Target, the regulatory protein MarR from Bacteroidaceae: MEKESAAFRELMLQLFRTRMTFRRAVQRALKKTEAGITFEMLQVLRCLWEEQGISQQVLAERIAKGKAALSNLIMNLEKKNYVYRLENPSDRRNKQVFLSEEGSLFYKRISIALDAIYESAGVAIGLEKVKSMSADLKLTGDVLEKV

Starting binder, a 126-residue nanobody: QVQLVESGGGLVQAGGSLRLSCAASGRTSSIFLVGWFRQAPGKEREIVGAIPSYHDAAYYADSVRGRVTISRDYAQNTVYLQMNSLKPEDTAVYYCAAILEQPPTIYLIESTFDYWGQGTQVTVSS

Folding the sequences together gives this model.
């Protein structure tokens, strides 16, 4: 009982530390671009790359940010001409955000650098271990969802 | 410097389908966004949907969402509006319009669009 609790607590700590290390690796890649794009801005670009024209509300949910924080991220990306918005004044709930052409080209470029990081880490750990850990993390998440 | 010509309008029964075309000519490489508007008698022009020139994701107004699709043929510089499950309320003159510049926010209203076609009539009978 106590041994299970201590082991699970250590697992959660390692997940947190791994997330922070991953964030720092991405931040180093972003810094090399000199584009002034933060990790949070990159998450916005990634979501839009996966699905263009989603609402600001859906986008905030997908990156787990409050409405004000997302609005600031979008404003900063607009200043860089990486995103734009389509607004219909008669339909206040349907403010959609799109990647600009420049934003799309930037994301494509940074994706190559990110893929190099993923490949290097995947080779170092080994494909079967990575797959096994992914499955175990999914199980862990499903168990936690029920508690 | 851009010319837009709509075609494909006509009379159709309620529940039917119709595909409108917007053929662009002139400096078509300068077009950033094409929008479809409609104007019913006595009403202002309203946005139906819009599509940027560099990808296929389109905006759709709530009044038509799920019933229309915007697509294009890059080789022919033509944007299409496929309308399904048509209702008498869809009766209007349909216009295509274009914006050449990308501002950070594009308000999908008549005054924002630089170039306009002549319009094509769509009539939906009950």
């Amino acid at each position: 009982m106590e041994k299970e609790s201590a082991a699970f607590r250590e697992l959660m700590l390692q997940l947190f530390r791994t997330r922070m290390t991953f964030r720092r690796a991405v931040q180093r890649a972003l810094k090399k671009t000199e584009a002034g794009i933060t990790f949070e801005m990159l998450q916005v670009l990634r979501c839009l790359w996966e699905e263009q024209g989603i609402s600001q509300q859906v986008l905030a949910e997908r990156i787990a940010k409050g409405k004000a924080a997302l609005s600031n991220l979008i404003m900063n990306l607009e200043k860089k001409n990486y995103v734009y918005r389509l607004e219909n004044p008669s339909d206040r709930r349907n403010k959609q955000v799109f990647l600009s052409e420049e934003g799309s080209l930037f994301y494509k470029r940074i994706s190559i650098a990110l893929d190099a990081i993923y490949e290097s880490a995947g080779v170092a750990i080994g494909l079967e271990k990575v797959k096994s850990m992914s499955a175990d993390l999914k199980l862990t998440g499903d168990v936690l969802e029920k508690v | 410097q851009v010319q837009l010509v709509e075609s494909g309008g006509g009379l159709v029964q309620a529940g039917g389908s119709l595909r409108l075309s917007c053929a662009a000519s002139g400096r078509t490489s300068s077009i950033f966004l094409v929008g479809w508007f409609r104007q019913a008698p006595g009403k202002e022009r309203e946005i139906v949907g819009a599509i940027p020139s560099y990808h296929d994701a389109a905006y759709y107004a709530d009044s038509v969402r799920g019933r229309v699709t915007i697509s294009r043929d890059y080789a022919q510089n033509t944007v299409y509006l496929q309308m399904n499950s048509l209702k008498p309320e869809d009766t209007a003159v349909y216009y295509c319009a274009a914006i050449l510049e990308q501002p950070p926010t594009i308000y999908l209203i008549e005054s924002t669009f630089d170039y306009w076609g002549q319009g094509t009539q769509v009539t939906v009978s009950s």

The site centred on the target's strands at V83–E87 and Q96–L99 and their neighbouring loops and helices. The binder's CDR3 paired its backbone with target R85 and E87, CDR2 reached target Q52, Y84, N88, Q96 and F98–E101, and CDR1 touched target Y84. Numbering is sequential along each chain, not by an antibody scheme.

All structures and binding effects here were computed, and none was measured. Each mutant was compared with its parent, the best design up to that point.

## Y54→F

Predicted binding by the Y54→F mutant resembled the parent's. In CDR2, tyrosine had hydrogen-bonded to target Y84 and the L99 backbone. Phenylalanine, lacking the hydroxyl, lost those bonds and the packing on L99 but still lay against target Y84, S100 and E101. The hydroxyl appeared dispensable, and the parent was kept.

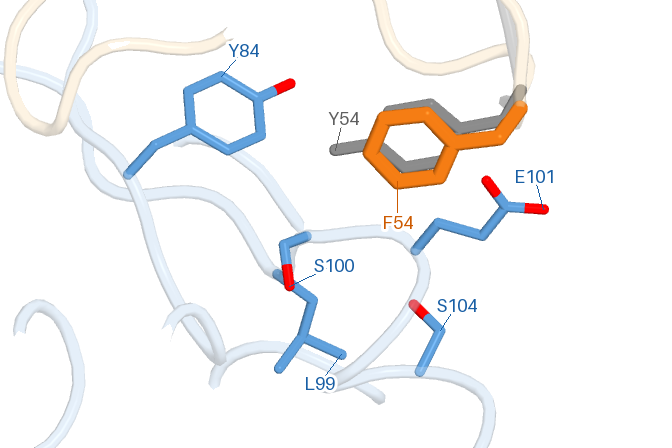
Y54→F near target Y84, L99, S100 and E101, with the old side chain gray, the new one orange and target residues blue. Here and below, any dashes link polar atoms that lie close in one sampled model; the text goes by what most predictions agree on, which may be fewer bonds.

## I106→Y

Introducing I106→Y loosened the modelled grip on the target. This CDR3 isoleucine had packed against target L86 while its backbone bonded to R85 and E87. The mutant could not be placed reliably; a bulky ring may have disturbed that pairing.

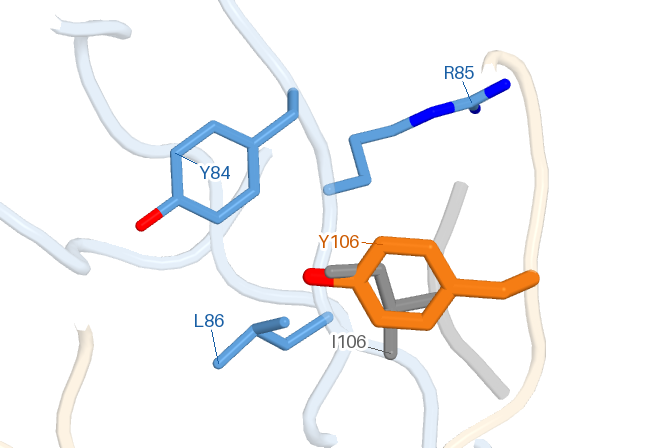
I106→Y laid onto the parent's pose, beside target Y84, R85 and L86.

## Y107→R

For Y107→R, expected binding was on par with the parent's. Arginine kept this CDR3 position against target E87 and added a salt bridge to it, while binder A57 lost contact with target F98. The charge pair brought no net gain, and tyrosine stayed.

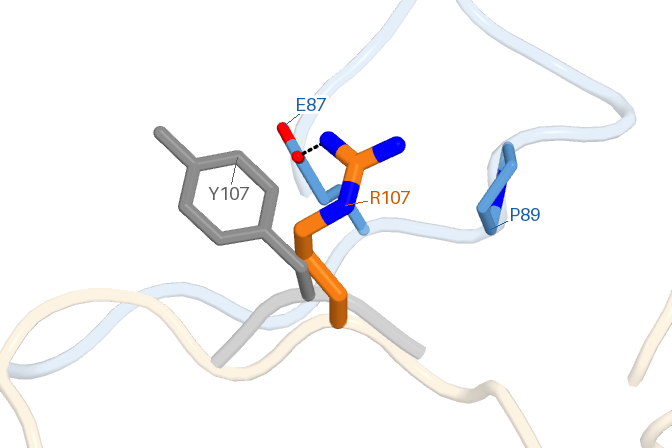
Y107→R beside target E87 and P89.

## I106→L

The I106→L swap was predicted to weaken binding, and its pose was uncertain. Leucine matches isoleucine in size and hydrophobicity, so bulk alone could not explain the losses here. Isoleucine's β-branch may favour the extended backbone that paired with target R85 and E87.

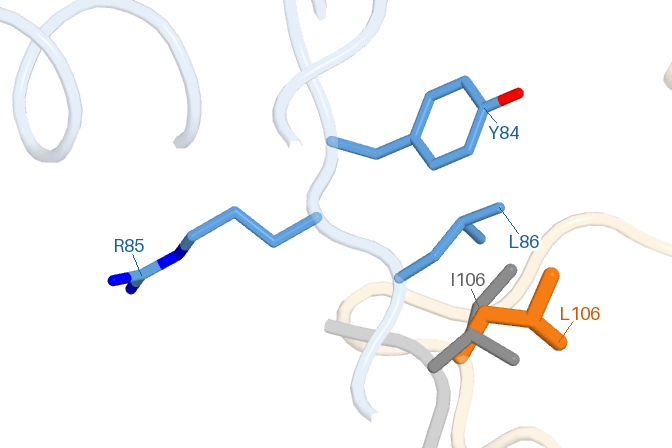
I106→L beside target Y84, R85 and L86.

## Y59→R

Predicted binding by Y59→R fell far behind the parent's. The CDR2 tyrosine had hydrogen-bonded to target N88 and rested on Q96. Arginine gave no dependable model, suggesting that a long, flexible cation could not replace the ring.

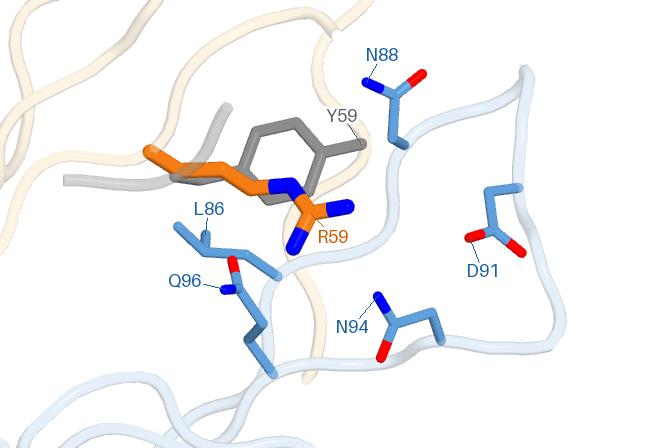
Y59→R near target N88, D91 and Q96.

## Y107→M

Introducing Y107→M left the modelled grip essentially unchanged. Methionine lay against target E87, as tyrosine had, and also reached P89. An aromatic ring seemed unnecessary here, but the swap was not adopted.

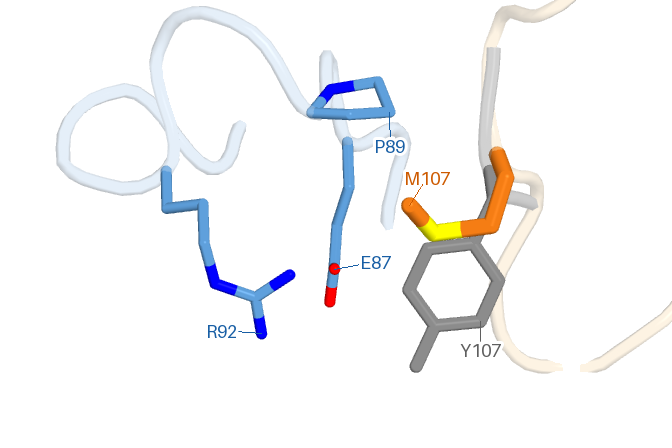
Y107→M near target E87, P89 and R92.

## Y107→H

For Y107→H, expected binding matched the parent's. The smaller ring only grazed target E87, and binder A57 lost contact with target F98. Tyrosine was retained, although its side chain seemed to contribute little.

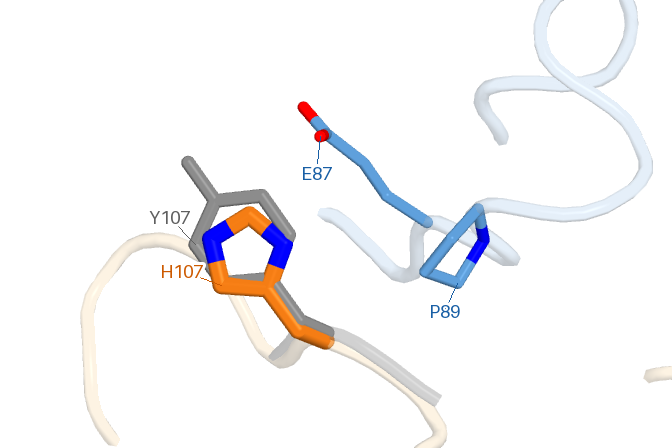
Y107→H beside target E87 and P89.

## Y59→D

The Y59→D swap was predicted to weaken binding, and no convincing pose emerged. Aspartate may have been too short to reproduce tyrosine's contacts with target N88 and Q96, and its charge may have been unwelcome near target D91.

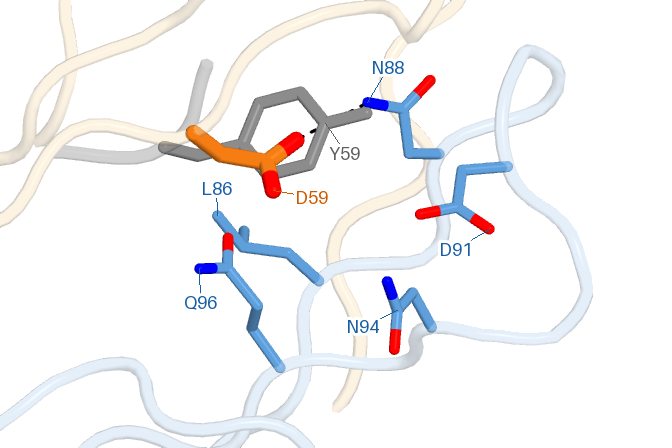
Y59→D near target N88, D91 and Q96.

## I106→E

Predicted binding by I106→E trailed the parent's, with the binder's placement unresolved. Glutamate offered a charge where isoleucine had met the nonpolar target L86. Like tyrosine and leucine, it also lacked the β-branch that may have supported backbone pairing.

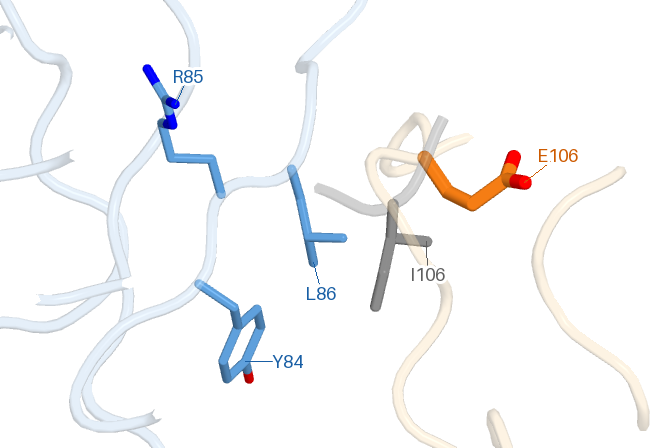
I106→E beside target Y84, R85 and L86.

## Y59→H

Introducing Y59→H tightened the modelled grip. Histidine kept the hydrogen bond to target N88, now packed against that residue, and hydrogen-bonded to Q96 where tyrosine had only rested on it. A compact ring able to donate and accept hydrogen bonds plausibly suited these amides.

Elsewhere, binder H55 gained a hydrogen bond to target Y84, while binder A57 and L108 lost their packing on target F98 and L86, respectively. This mutant became the parent.

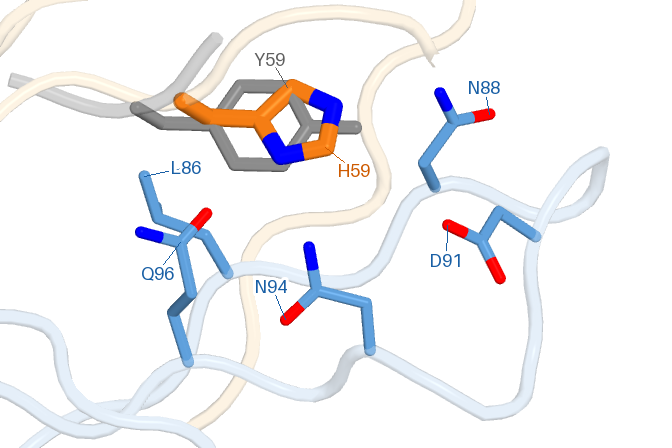
Y59→H near target L86, N88 and Q96.

## H59→L

For H59→L, expected binding was far weaker than the parent's, and the pose was unreliable. Leucine's side chain could not form histidine's hydrogen bonds to target N88 and Q96, and hydrophobic bulk was apparently no substitute.

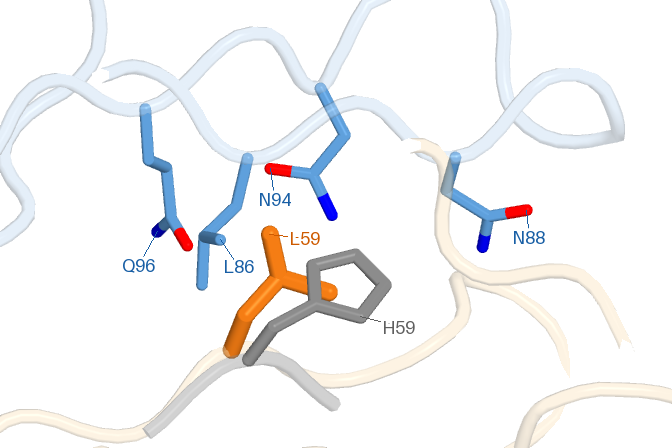
H59→L near target L86, N88 and Q96.

## H59→T

The H59→T swap was predicted to weaken binding sharply, leaving no trustworthy pose. Threonine has a hydroxyl but probably lacked the reach to bridge target N88 and Q96. Only tyrosine and histidine had been tolerated here, suggesting a need for a flat ring bearing a polar group.

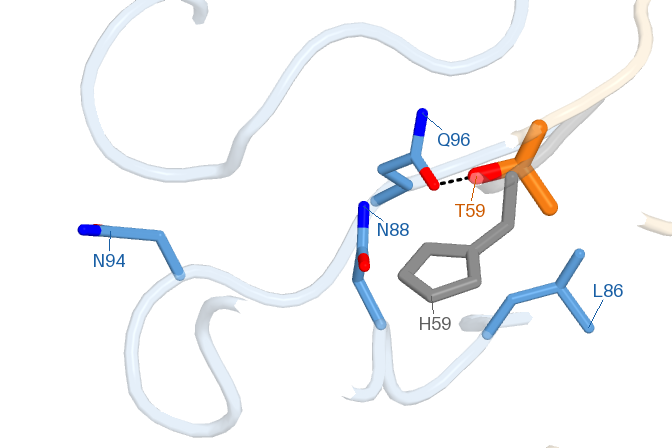
H59→T near target L86, N88 and Q96.

## A57→V

Predicted binding by A57→V resembled the parent's. In CDR2, valine kept alanine's contact with target Q52 and regained the packing on F98. The larger side chain fitted without evident benefit, so alanine remained.

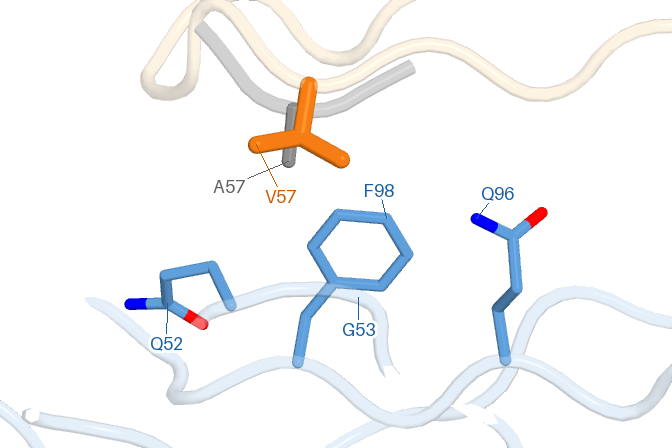
A57→V beside target Q52, Q96 and F98.

## F32→N

Introducing F32→N left the modelled grip about the same. The CDR1 phenylalanine had packed against target Y84, whereas asparagine made no lasting contact, and binder H55 lost its hydrogen bond to Y84. Neither interaction appeared essential, and the parent was kept.

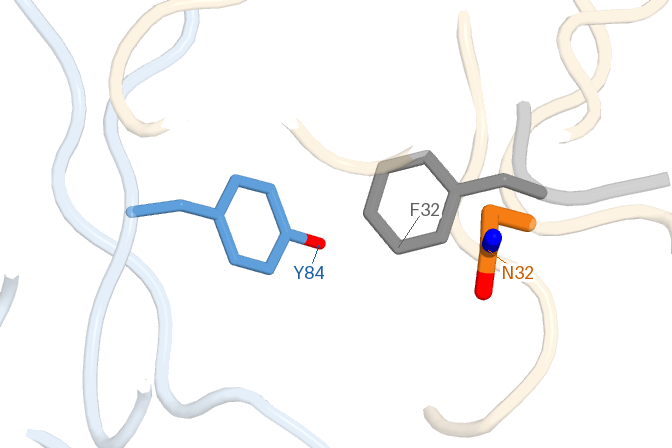
F32→N near target Y84.

## Y54→N

For Y54→N, expected binding was stronger than the parent's. In this parent, tyrosine packed only against target E101, no longer making its original hydrogen bonds. Asparagine restored the bonds to target Y84 and the L99 backbone, while binder H55 traded its bond to Y84 for packing on L99.

Because Y54→F had shed such bonds without cost in the starting design, the gain may also have reflected a smaller side chain letting CDR2 settle differently. The swap was carried forward.

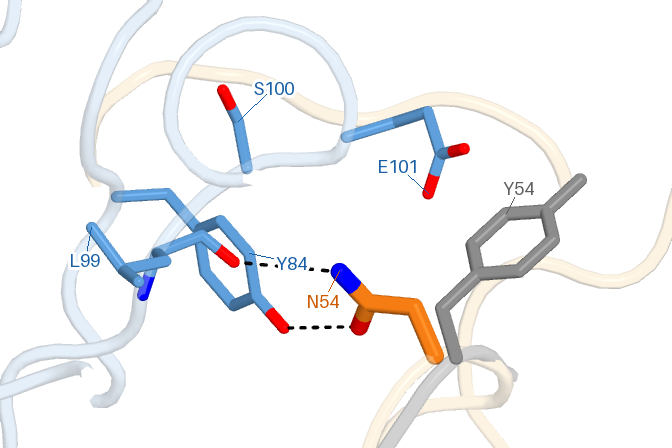
Y54→N near target Y84, L99, S100 and E101.

## Q102→R

The Q102→R swap was predicted to leave binding about unchanged. In CDR3, arginine preserved glutamine's hydrogen bond to target N81 and packing on Y84, and added a salt bridge to the target's own E102. The cost of shedding water may have offset that attraction, and glutamine stayed.

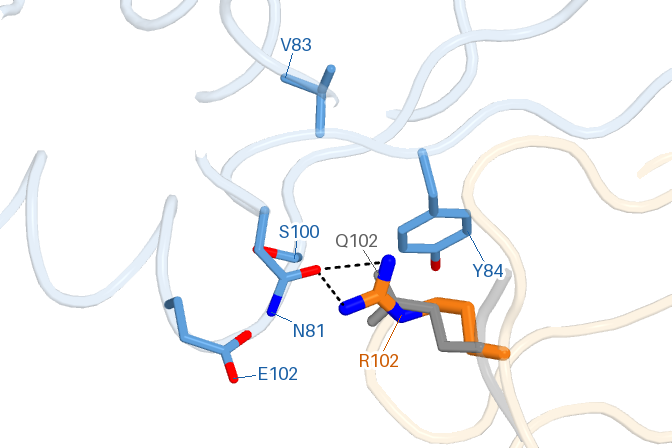
Binder Q102→R near target N81, Y84 and E102.

## P103→R

Predicted binding by P103→R surpassed the parent's, and the swap was kept. Both proline and arginine only brushed target Y84, so the contacts did not explain the gain. A change in CDR3 flexibility or overall charge was possible but untested.

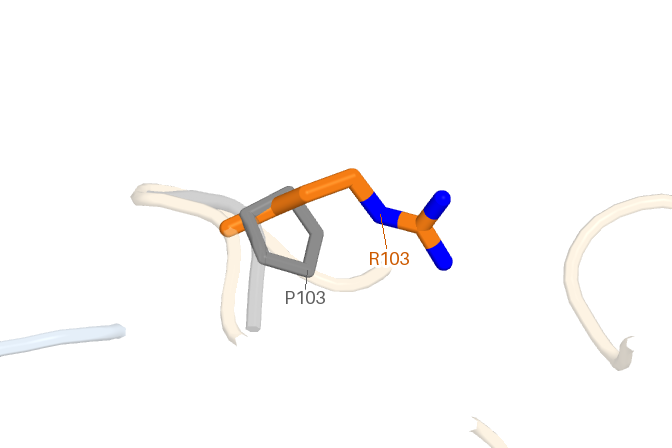
P103→R, with no target residue close enough to be drawn.

## The resulting design

The best design combined Y59→H, Y54→N and P103→R. It was predicted to bind far better than the starting nanobody, although its interface was modelled with only moderate confidence.

Final sequence: QVQLVESGGGLVQAGGSLRLSCAASGRTSSIFLVGWFRQAPGKEREIVGAIPSNHDAAHYADSVRGRVTISRDYAQNTVYLQMNSLKPEDTAVYYCAAILEQRPTIYLIESTFDYWGQGTQVTVSS

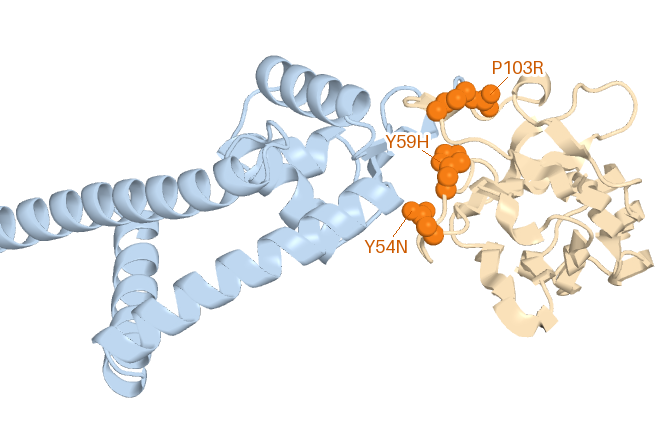
The final complex, with the target pale blue, the binder pale orange and side chains differing from the start as orange spheres.

## What the target wanted

The predictions favoured a CDR3 paired with the backbone of target R85 and E87 through binder P104, I106 and L108. Position 106, against target L86, preferred β-branched, hydrophobic isoleucine over leucine, tyrosine and glutamate. In CDR2, position 59 preferred a hydrogen-bonding ring facing target N88 and Q96, ideally histidine; arginine, aspartate, leucine and threonine were swaps to avoid. Position 54 did best with a small amide reaching target Y84 and the L99 backbone. Arginine was favoured at 103 for unclear reasons.

Binder positions 32, 57, 102 and 107 tolerated the swaps tried, and new salt bridges to target E87 or E102 gave no predicted advantage. Overall, the models favoured preserving the backbone pairing and matching compact polar side chains in CDR2 to the target's hydrogen-bonding groups.